Nanobody mutations against flagellar protein FliT

The target was flagellar protein FliT from Bacillaceae.

Target sequence: MNRLLPIYQLTESMKLLLLQDITLNNREEIIRLFHEKMEERGKLLEAMVPPYTEEEDELGRIVVQMNQEIEKKMNRLFMDLKNEMKQVQQQKKSTTSYSNPYKNVQGLDGMFLDQKK

Starting nanobody, numbered sequentially along the chain: QVQLQESGGGSVQAGGSLKLSCAASGRTSSIYIMGWFRQAPGQDREFVATINRRGYTAYADSVKGRFTISRDNAKNTGYLQMNSLKPEDTAVYYCAALTNQLAFREDAYDYWGQGTQVTVSS

Predicted structure:
């Protein structure tokens, strides 16, 4: 049994979610669904322990590759959101607090590989 | 970023027991998996045992039933209880840590201790 298969399937669904046309109308929902999938994948990852089989290693390399693509897409999405919030703040002089609905997406900090740090 | 220090090595007669410790310091919250490896003179380093943050374990066939890996997350310390020791267990034992949750390869351990000698006399 390949223990990476459900992790692969979740990672693929995360990638497909981000391949949609992301608009102002669907962005918040897409991010919410992405976060839910990240949480589910995190639970599966918590049960993983080496050593791994050759089949698991092979599938795991594909998961890593897809995750890198996902990381790039999410970074662009986050930067776009940050720029939008910056523009809104620059147009207002009040001390009104702005709430970033995406600031607590836990998986963004823990999703990416720390391969070189 | 993470430093590992082994202790508890020494000499014991066959059939005896030793408990190794691996104290971690630095960014210890990033440690996902702790492992023990060993290397006898003239041999390649070999896997002994691993434990993940949730307590799931795996062992080399040669040590199953005799060795027990554990960790104390509050003390940032891993342990290897070695019972029923054999002369074949003689080696330098290394603690290792894996901080990348998506590294699904045997050689992905990022940090290694300096090793502690275990000698089992017949």
């Amino acid at each position: 049994m390949n223990r990476l298969l459900p992790i692969y399937q979740l990672t693929e669904s995360m990638k497909l979610l981000l391949l949609q046309d992301i608009t102002l109308n669907n962005r918040e929902e897409i991010i919410r669904l992405f976060h839910e999938k990240m949480e589910e994948r995190g639970k599966l990852l918590e049960a993983m322990v080496p050593p791994y089989t050759e089949e698991e290693d092979e599938l795991g390399r594909i998961v890593v590759q897809m995750n890198q693509e996902i990381e790039k897409k999410m970074n662009r999405l986050f930067m776009d959101l940050k720029n939008e919030m910056k523009q809104v703040q620059q147009q207002k002089k009040s001390t009104t607090s702005y709430s970033n609905p995406y600031k607590n997406v836990q998986g963004l900090d823990g999703m990416f590989l720390d391969q070189k740090k | 970023q993470v430093q590992l220090q082994e202790s508890g090595g020494g000499s014991v007669q066959a059939g005896g027991s030793l408990k190794l410790s691996c104290a971690a310091s630095g960014r210890t919250s990033s440690i996902y998996i702790m492992g023990w490896f060993r290397q006898a003179p003239g041999q390649d380093r070999e896997f002994v045992a691993t434990i993940n943050r949730r307590g799931y374990t795996a062992y080399a066939d040669s040590v199953k039933g005799r060795f027990t890996i554990s960790r104390d997350n509050a003390k940032n310390t891993g342990y290897l209880q070695m019972n029923s020791l054999k002369p074949e267990d003689t080696a330098v034992y290394y603690c290792a840590a894996l901080t990348n949750q998506l590294a699904f390869r045997e050689d992905a351990y990022d940090y290694w201790g300096q090793g502690t000698q275990v000698t089992v006399s017949s």

All structures and binding outcomes described here came from computational prediction, and none was measured.

The Asn52Gly mutant ranked worse than the starting design, which served as the initial baseline. Asn52, in the binder's CDR2, had hydrogen-bonded to the backbone of target Glu46 and Met48, where a helix runs into a loop. Glycine has no side chain to make those bonds, which probably explains why the mutant could not be placed reliably on the target.

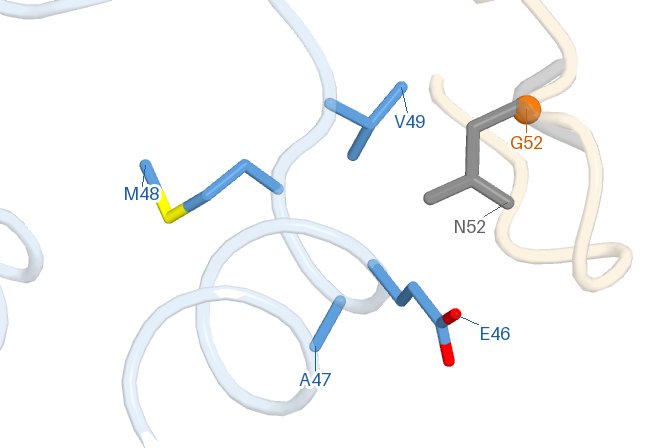
Asn52Gly laid onto the baseline pose near target Glu46, Ala47, Met48 and Val49, with the old side chain in gray, the new residue in orange and the target's residues in blue. Only one of the repeated predictions is pictured each time, with dashes for its possible hydrogen bonds; the text counts only contacts that most of the models share.

Gln101Tyr, in CDR3, was computed to be unfavorable. The glutamine had rested against target Leu45, whereas the tyrosine mutant had no dependable binding mode. A rigid aromatic ring may have been too bulky for a spot that suited a slim, flexible side chain.

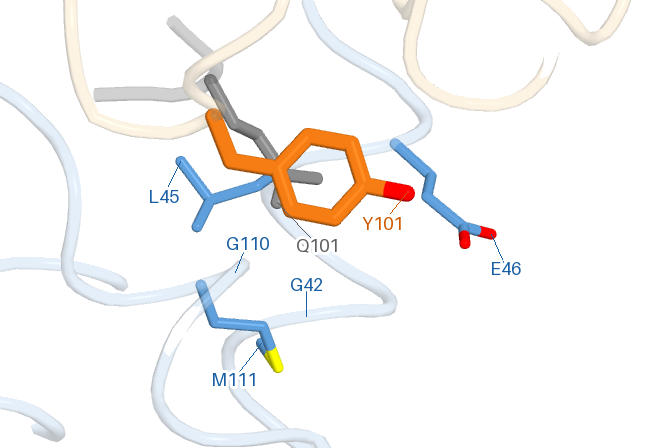
Gln101Tyr with target Gly42, Leu45 and Glu46 among the residues drawn.

With Ile33Arg, predicted binding was reduced. This CDR1 isoleucine had made a nonpolar contact with Pro50 in the target's loop, and with arginine the placement of the binder became uncertain. A long, charged side chain was probably a poor partner for the proline ring.

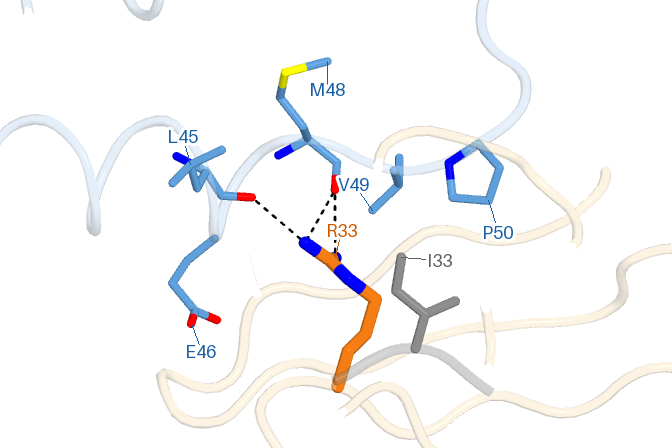
Ile33Arg beside target Leu45, Glu46, Met48, Val49 and Pro50.

Tyr109Val left predicted binding essentially unchanged, and the baseline was kept. The CDR3 tyrosine had only grazed target Pro50, and valine made no lasting contact. Elsewhere, binder Phe104 picked up target Asp57 but let go of Leu45, while binder Leu102 lost target Asn67. The ring at position 109 seemed to contribute little.

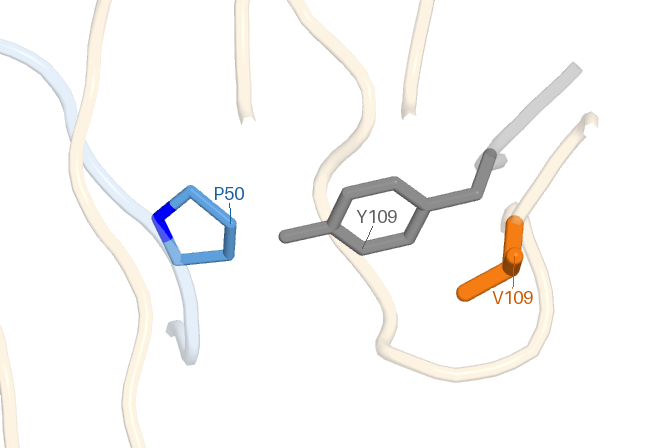
Tyr109Val near target Pro50.

Ala58Arg, in CDR2, ranked about level with the baseline and was not adopted. Alanine had touched target Val49, and the longer arginine lay along Val49, Pro50 and Pro51. It also brought its positive charge close to target Arg3, so repulsion may have offset the added packing.

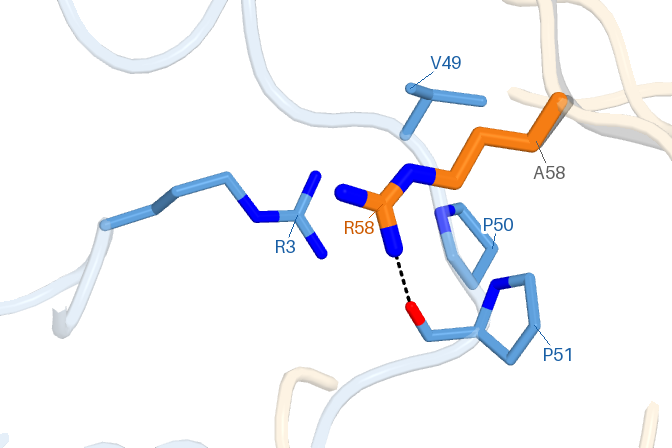
Ala58Arg with target Arg3, Val49, Pro50 and Pro51.

Asn52Tyr reduced predicted binding. The binder's asparagine had bonded to the backbone of target Glu46 and Met48, and the tyrosine mutant, like the glycine one, gave no trustworthy arrangement of the complex. Since both removing and enlarging the side chain were unfavorable, the likely requirement was a small amide positioned to reach that backbone.

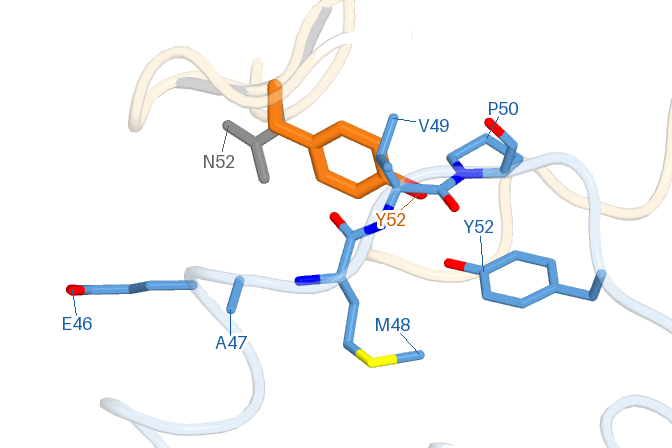
Asn52Tyr laid onto the baseline pose, with the target stretch from Glu46 to Tyr52.

For Glu106Val, the ranking showed no real change, so the baseline stood. The CDR3 glutamate had leaned on target Pro51, while valine only brushed target Tyr52 and Asp57. Neither the negative charge nor the proline contact appeared to matter much at this position.

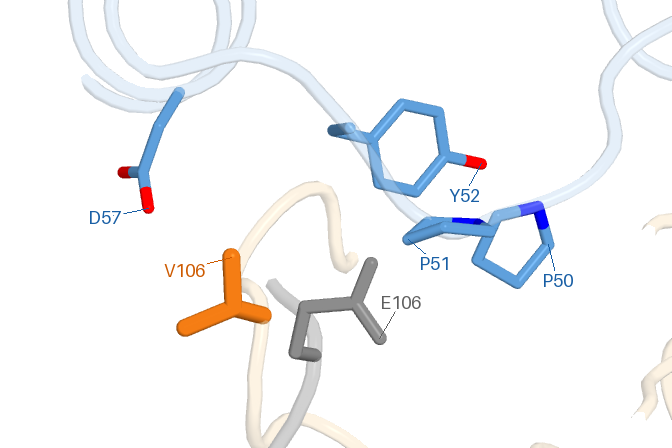
Glu106Val near target Pro50, Pro51, Tyr52 and Asp57.

Arg105Gly greatly improved predicted binding and became the baseline. The CDR3 arginine had made only glancing contact with target Tyr52 and Asp57. With glycine, the binder's backbone formed a hydrogen bond to Asp57, in the helix that follows the target's loop. The neighboring binder residue, Phe104, gained contacts with target Asp57 and Val64 and gave up Leu45. Arginine might look like the natural partner for an aspartate, but it had formed no salt bridge. Removing its bulk and freeing the backbone probably let CDR3 settle more closely against this helix.

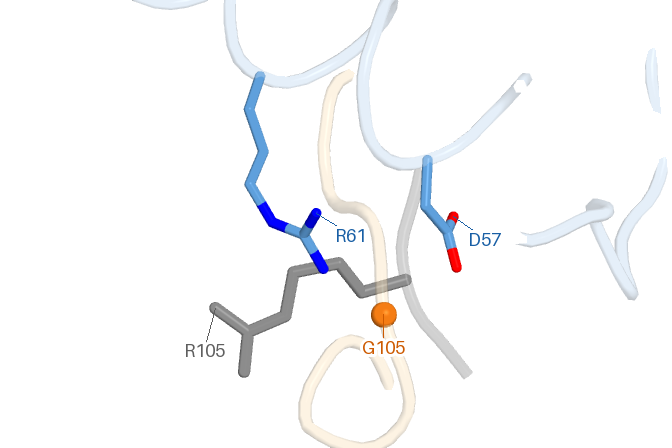
Arg105Gly with target Asp57 and Arg61.

Tyr56Gly ranked better than that baseline and was carried forward along with Gly105. The CDR2 tyrosine had lain against target Ala47, whereas glycine scarcely reached target Val49. The new contacts arose around target Glu46: binder Arg53 took over the salt bridge from Arg54, Gln101 added a hydrogen bond, and Tyr32 packed against the glutamate. Losing the ring may have allowed the binder's loops to arrange themselves more favorably around this acidic side chain.

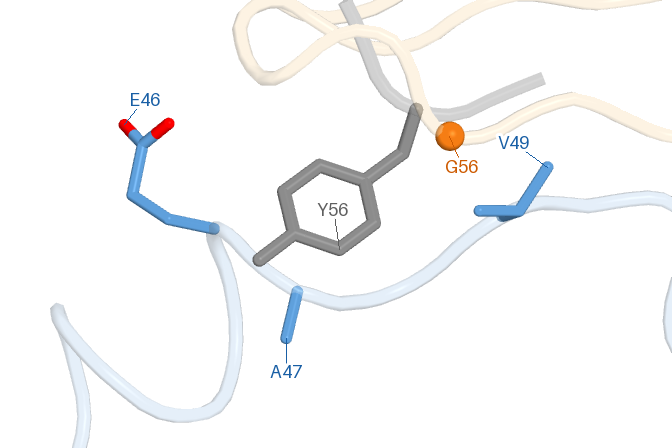
Tyr56Gly with target Glu46, Ala47 and Val49.

Arg53Tyr was computed to be unfavorable relative to the double mutant. The CDR2 arginine's salt bridge to target Glu46 disappeared, and tyrosine found no stable contact in its place. Binder Arg54 resumed its own bridge to Glu46, but the hydrogen bond from binder Gln101 was lost. This suggested that the two arginines were not interchangeable, and that the arrangement with Arg53 and Gln101 was the better one.

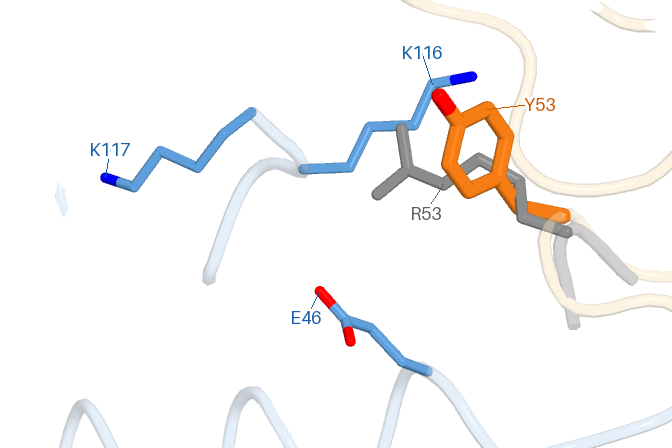
Arg53Tyr with target Glu46, Lys116 and Lys117.

Predicted binding fell sharply with Phe104Leu. In the baseline, this CDR3 phenylalanine sat among target Leu4, Tyr52, Asp57, Gly60 and Val64, and the leucine mutant had no reliable docked position. Leucine is also hydrophobic, so that property alone was apparently not enough. The broad, flat ring probably filled the space over Gly60, which has no side chain, in a way that the smaller, branched leucine could not.

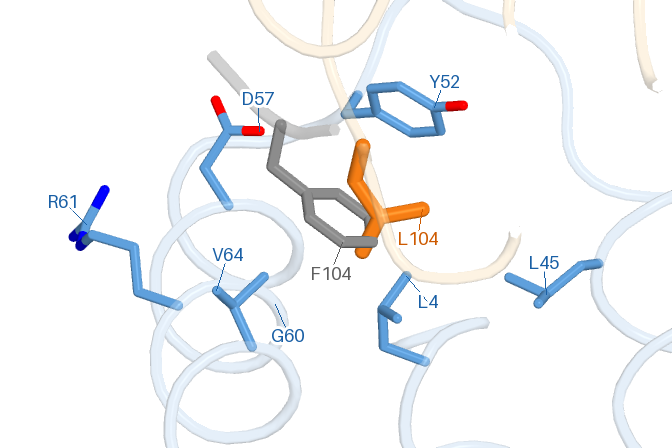
Phe104Leu among target Leu4, Leu45, Tyr52, Asp57, Gly60, Arg61 and Val64.

The Ile33Gly mutant ranked far worse than the baseline. It removed the CDR1 side chain that had pressed on target Pro50, and the complex could no longer be modelled with confidence. Together with the arginine result, this pointed to a need for nonpolar bulk against the proline.

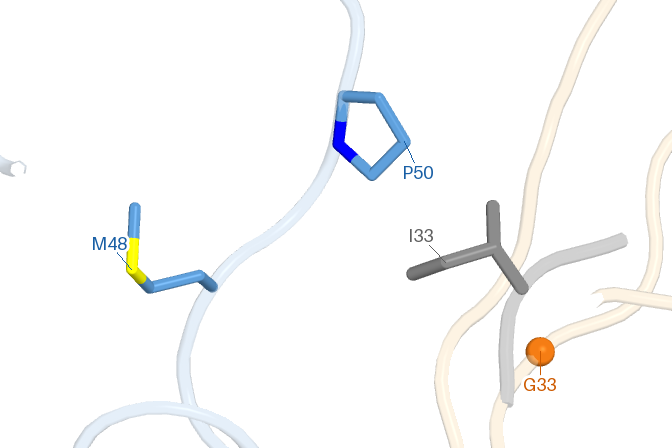
Ile33Gly near target Met48 and Pro50.

Asn52Ser was computed to be strongly unfavorable. In place of the asparagine's hydrogen bonds to the backbone of target Glu46 and Met48, serine made only faint contact with Glu46 and Val49. Serine can form hydrogen bonds, but it is shorter and has a single hydroxyl where asparagine has an amide. As with glycine and tyrosine, the likely problem was the loss of that amide's reach and geometry.

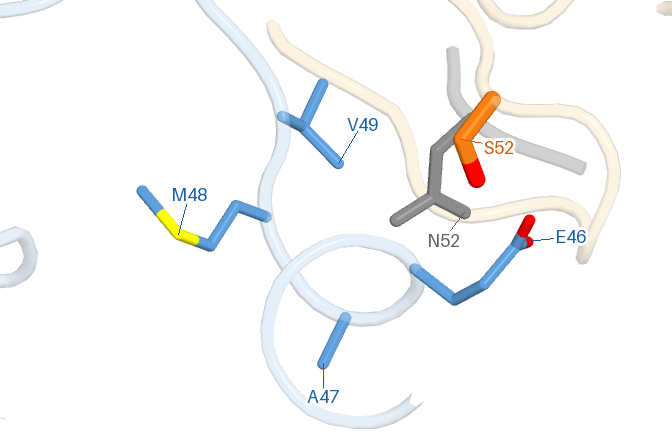
Asn52Ser with target Glu46, Ala47, Met48 and Val49.

Leu98Ile improved predicted binding and joined Gly56 and Gly105 in the baseline. The CDR3 leucine had made no consistent contact with the target, and isoleucine only just reached target Pro50. The clearer change was at binder Tyr32, which traded its packing on target Glu46 for packing on Leu45 and a hydrogen bond to the Leu45 backbone. Isoleucine branches closer to the main chain than leucine does, so it may have acted indirectly by adjusting how CDR3 and CDR1 sat together.

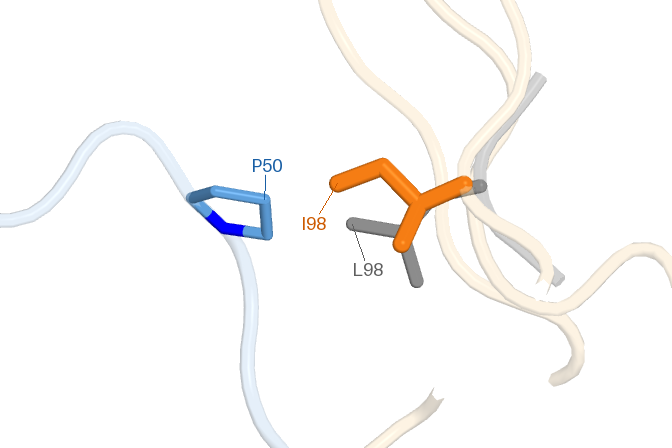
Leu98Ile near target Pro50.

With Ile33Ala, predicted binding was greatly reduced. Alanine kept only a trace of the isoleucine's contact with target Pro50, and although binder Ile98 now packed against the proline, other interactions came apart. Binder Tyr32 lost both its packing and its backbone hydrogen bond at target Leu45, and binder Thr50 lost its bond to the Pro50 backbone. Read alongside the arginine and glycine mutants, this suggested that a medium-sized hydrophobic side chain at position 33 both covered the proline and held neighboring contacts in register.

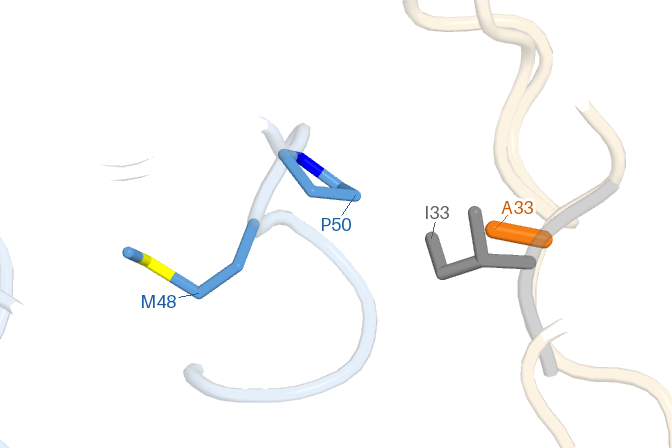
Ile33Ala near target Met48 and Pro50.

Ile98Tyr ranked worse than the baseline. The tyrosine packed against target Pro50, which the isoleucine had hardly touched, and no other contact changed, so the contacts did not explain the result. One possibility was that the larger ring fitted poorly among the binder's own loops, where shape had already seemed to distinguish isoleucine from leucine.

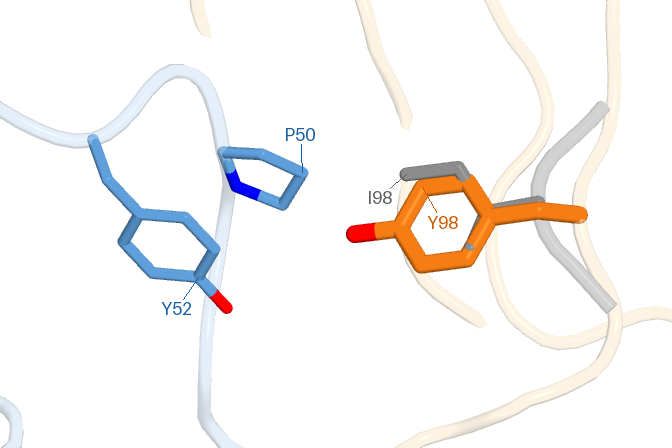
Ile98Tyr with target Pro50 and Tyr52.

Glu106Arg made no appreciable difference to predicted binding and was not retained. In this baseline the CDR3 glutamate no longer had a persistent contact with the target, and arginine gained none. Acidic, nonpolar and basic side chains had now all performed similarly here, as expected for a position at the margin of the interface.

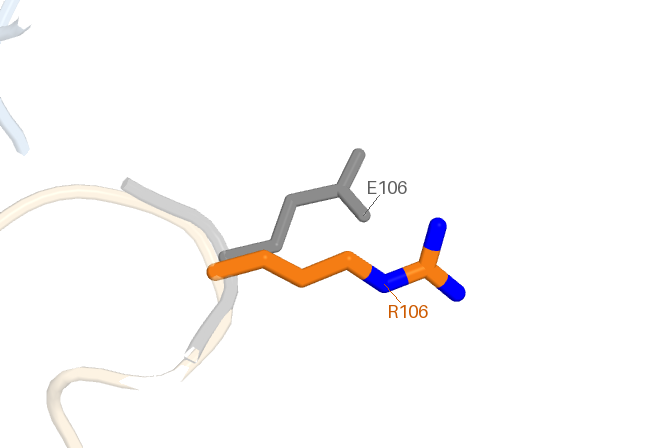
Glu106Arg, with no target residue close enough to be drawn.

Thr50Tyr caused a large drop in predicted binding. The binder's threonine, in CDR2, had both packed against target Pro50 and hydrogen-bonded to its backbone, and the tyrosine mutant had no well-defined position on the target. Tyrosine also carries a hydroxyl, but at the far end of a large ring, so it probably could not reproduce the bond and may have crowded the target's loop.

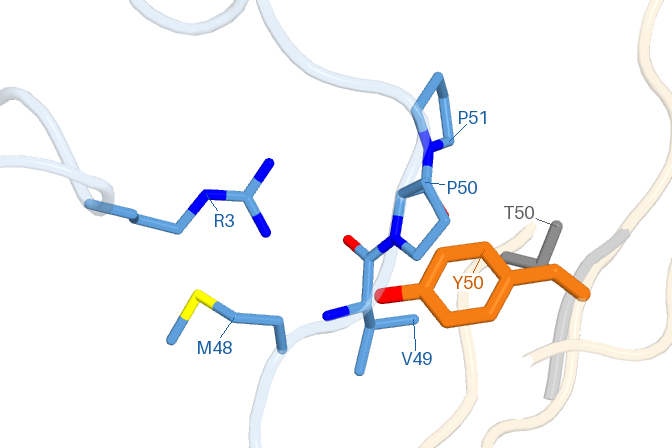
Thr50Tyr laid onto the baseline pose, with target Arg3, Met48, Val49, Pro50 and Pro51.

The best design overall was Tyr56Gly/Leu98Ile/Arg105Gly. It ranked far better than the starting nanobody, and its interface was predicted with confidence.

Final sequence: QVQLQESGGGSVQAGGSLKLSCAASGRTSSIYIMGWFRQAPGQDREFVATINRRGGTAYADSVKGRFTISRDNAKNTGYLQMNSLKPEDTAVYYCAAITNQLAFGEDAYDYWGQGTQVTVSS

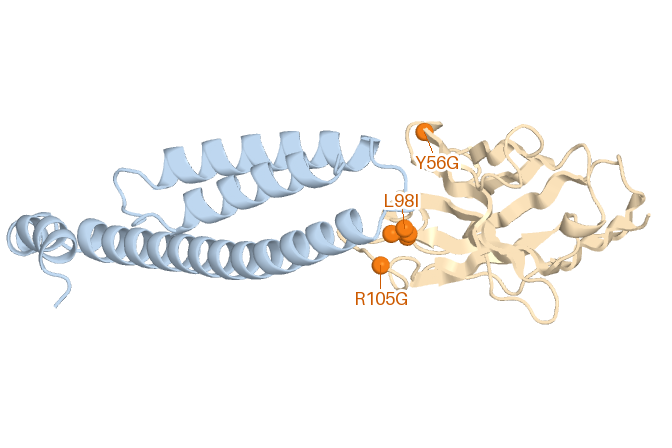
The whole final complex, with the target in pale blue, the binder in pale orange and the side chains that differ from the start as orange spheres.

Taken together, the predictions favored a binder that fitted closely around the target's Met48 to Tyr52 loop and the helices on either side. The positions most sensitive to mutation were the binder's Phe104, Ile33, Asn52 and Thr50. Position 104 called for an aromatic ring among target Leu4, Tyr52, Asp57, Gly60 and Val64, and position 33 for a medium-sized hydrophobic side chain on target Pro50. Asn52 and Thr50 supplied compact polar groups that bonded to the target's backbone. Around target Glu46, the preferred arrangement was a salt bridge from binder Arg53 and a hydrogen bond from Gln101. Binder Tyr32 and Leu102 on target Leu45, Arg54 on Glu46 and framework Phe47 on Pro51 added to the modelled interface, though none was mutated.

The predictions also favored glycine at binder positions 105 and 56, and isoleucine at 98, apparently because these let neighboring residues sit better against the target. They went against shrinking the side chains at 33, 52 and 104, putting arginine at 33, or introducing tyrosine at 50, 52, 53, 98 or 101. The changes tried at 58, 106 and 109 were tolerated but brought no predicted gain.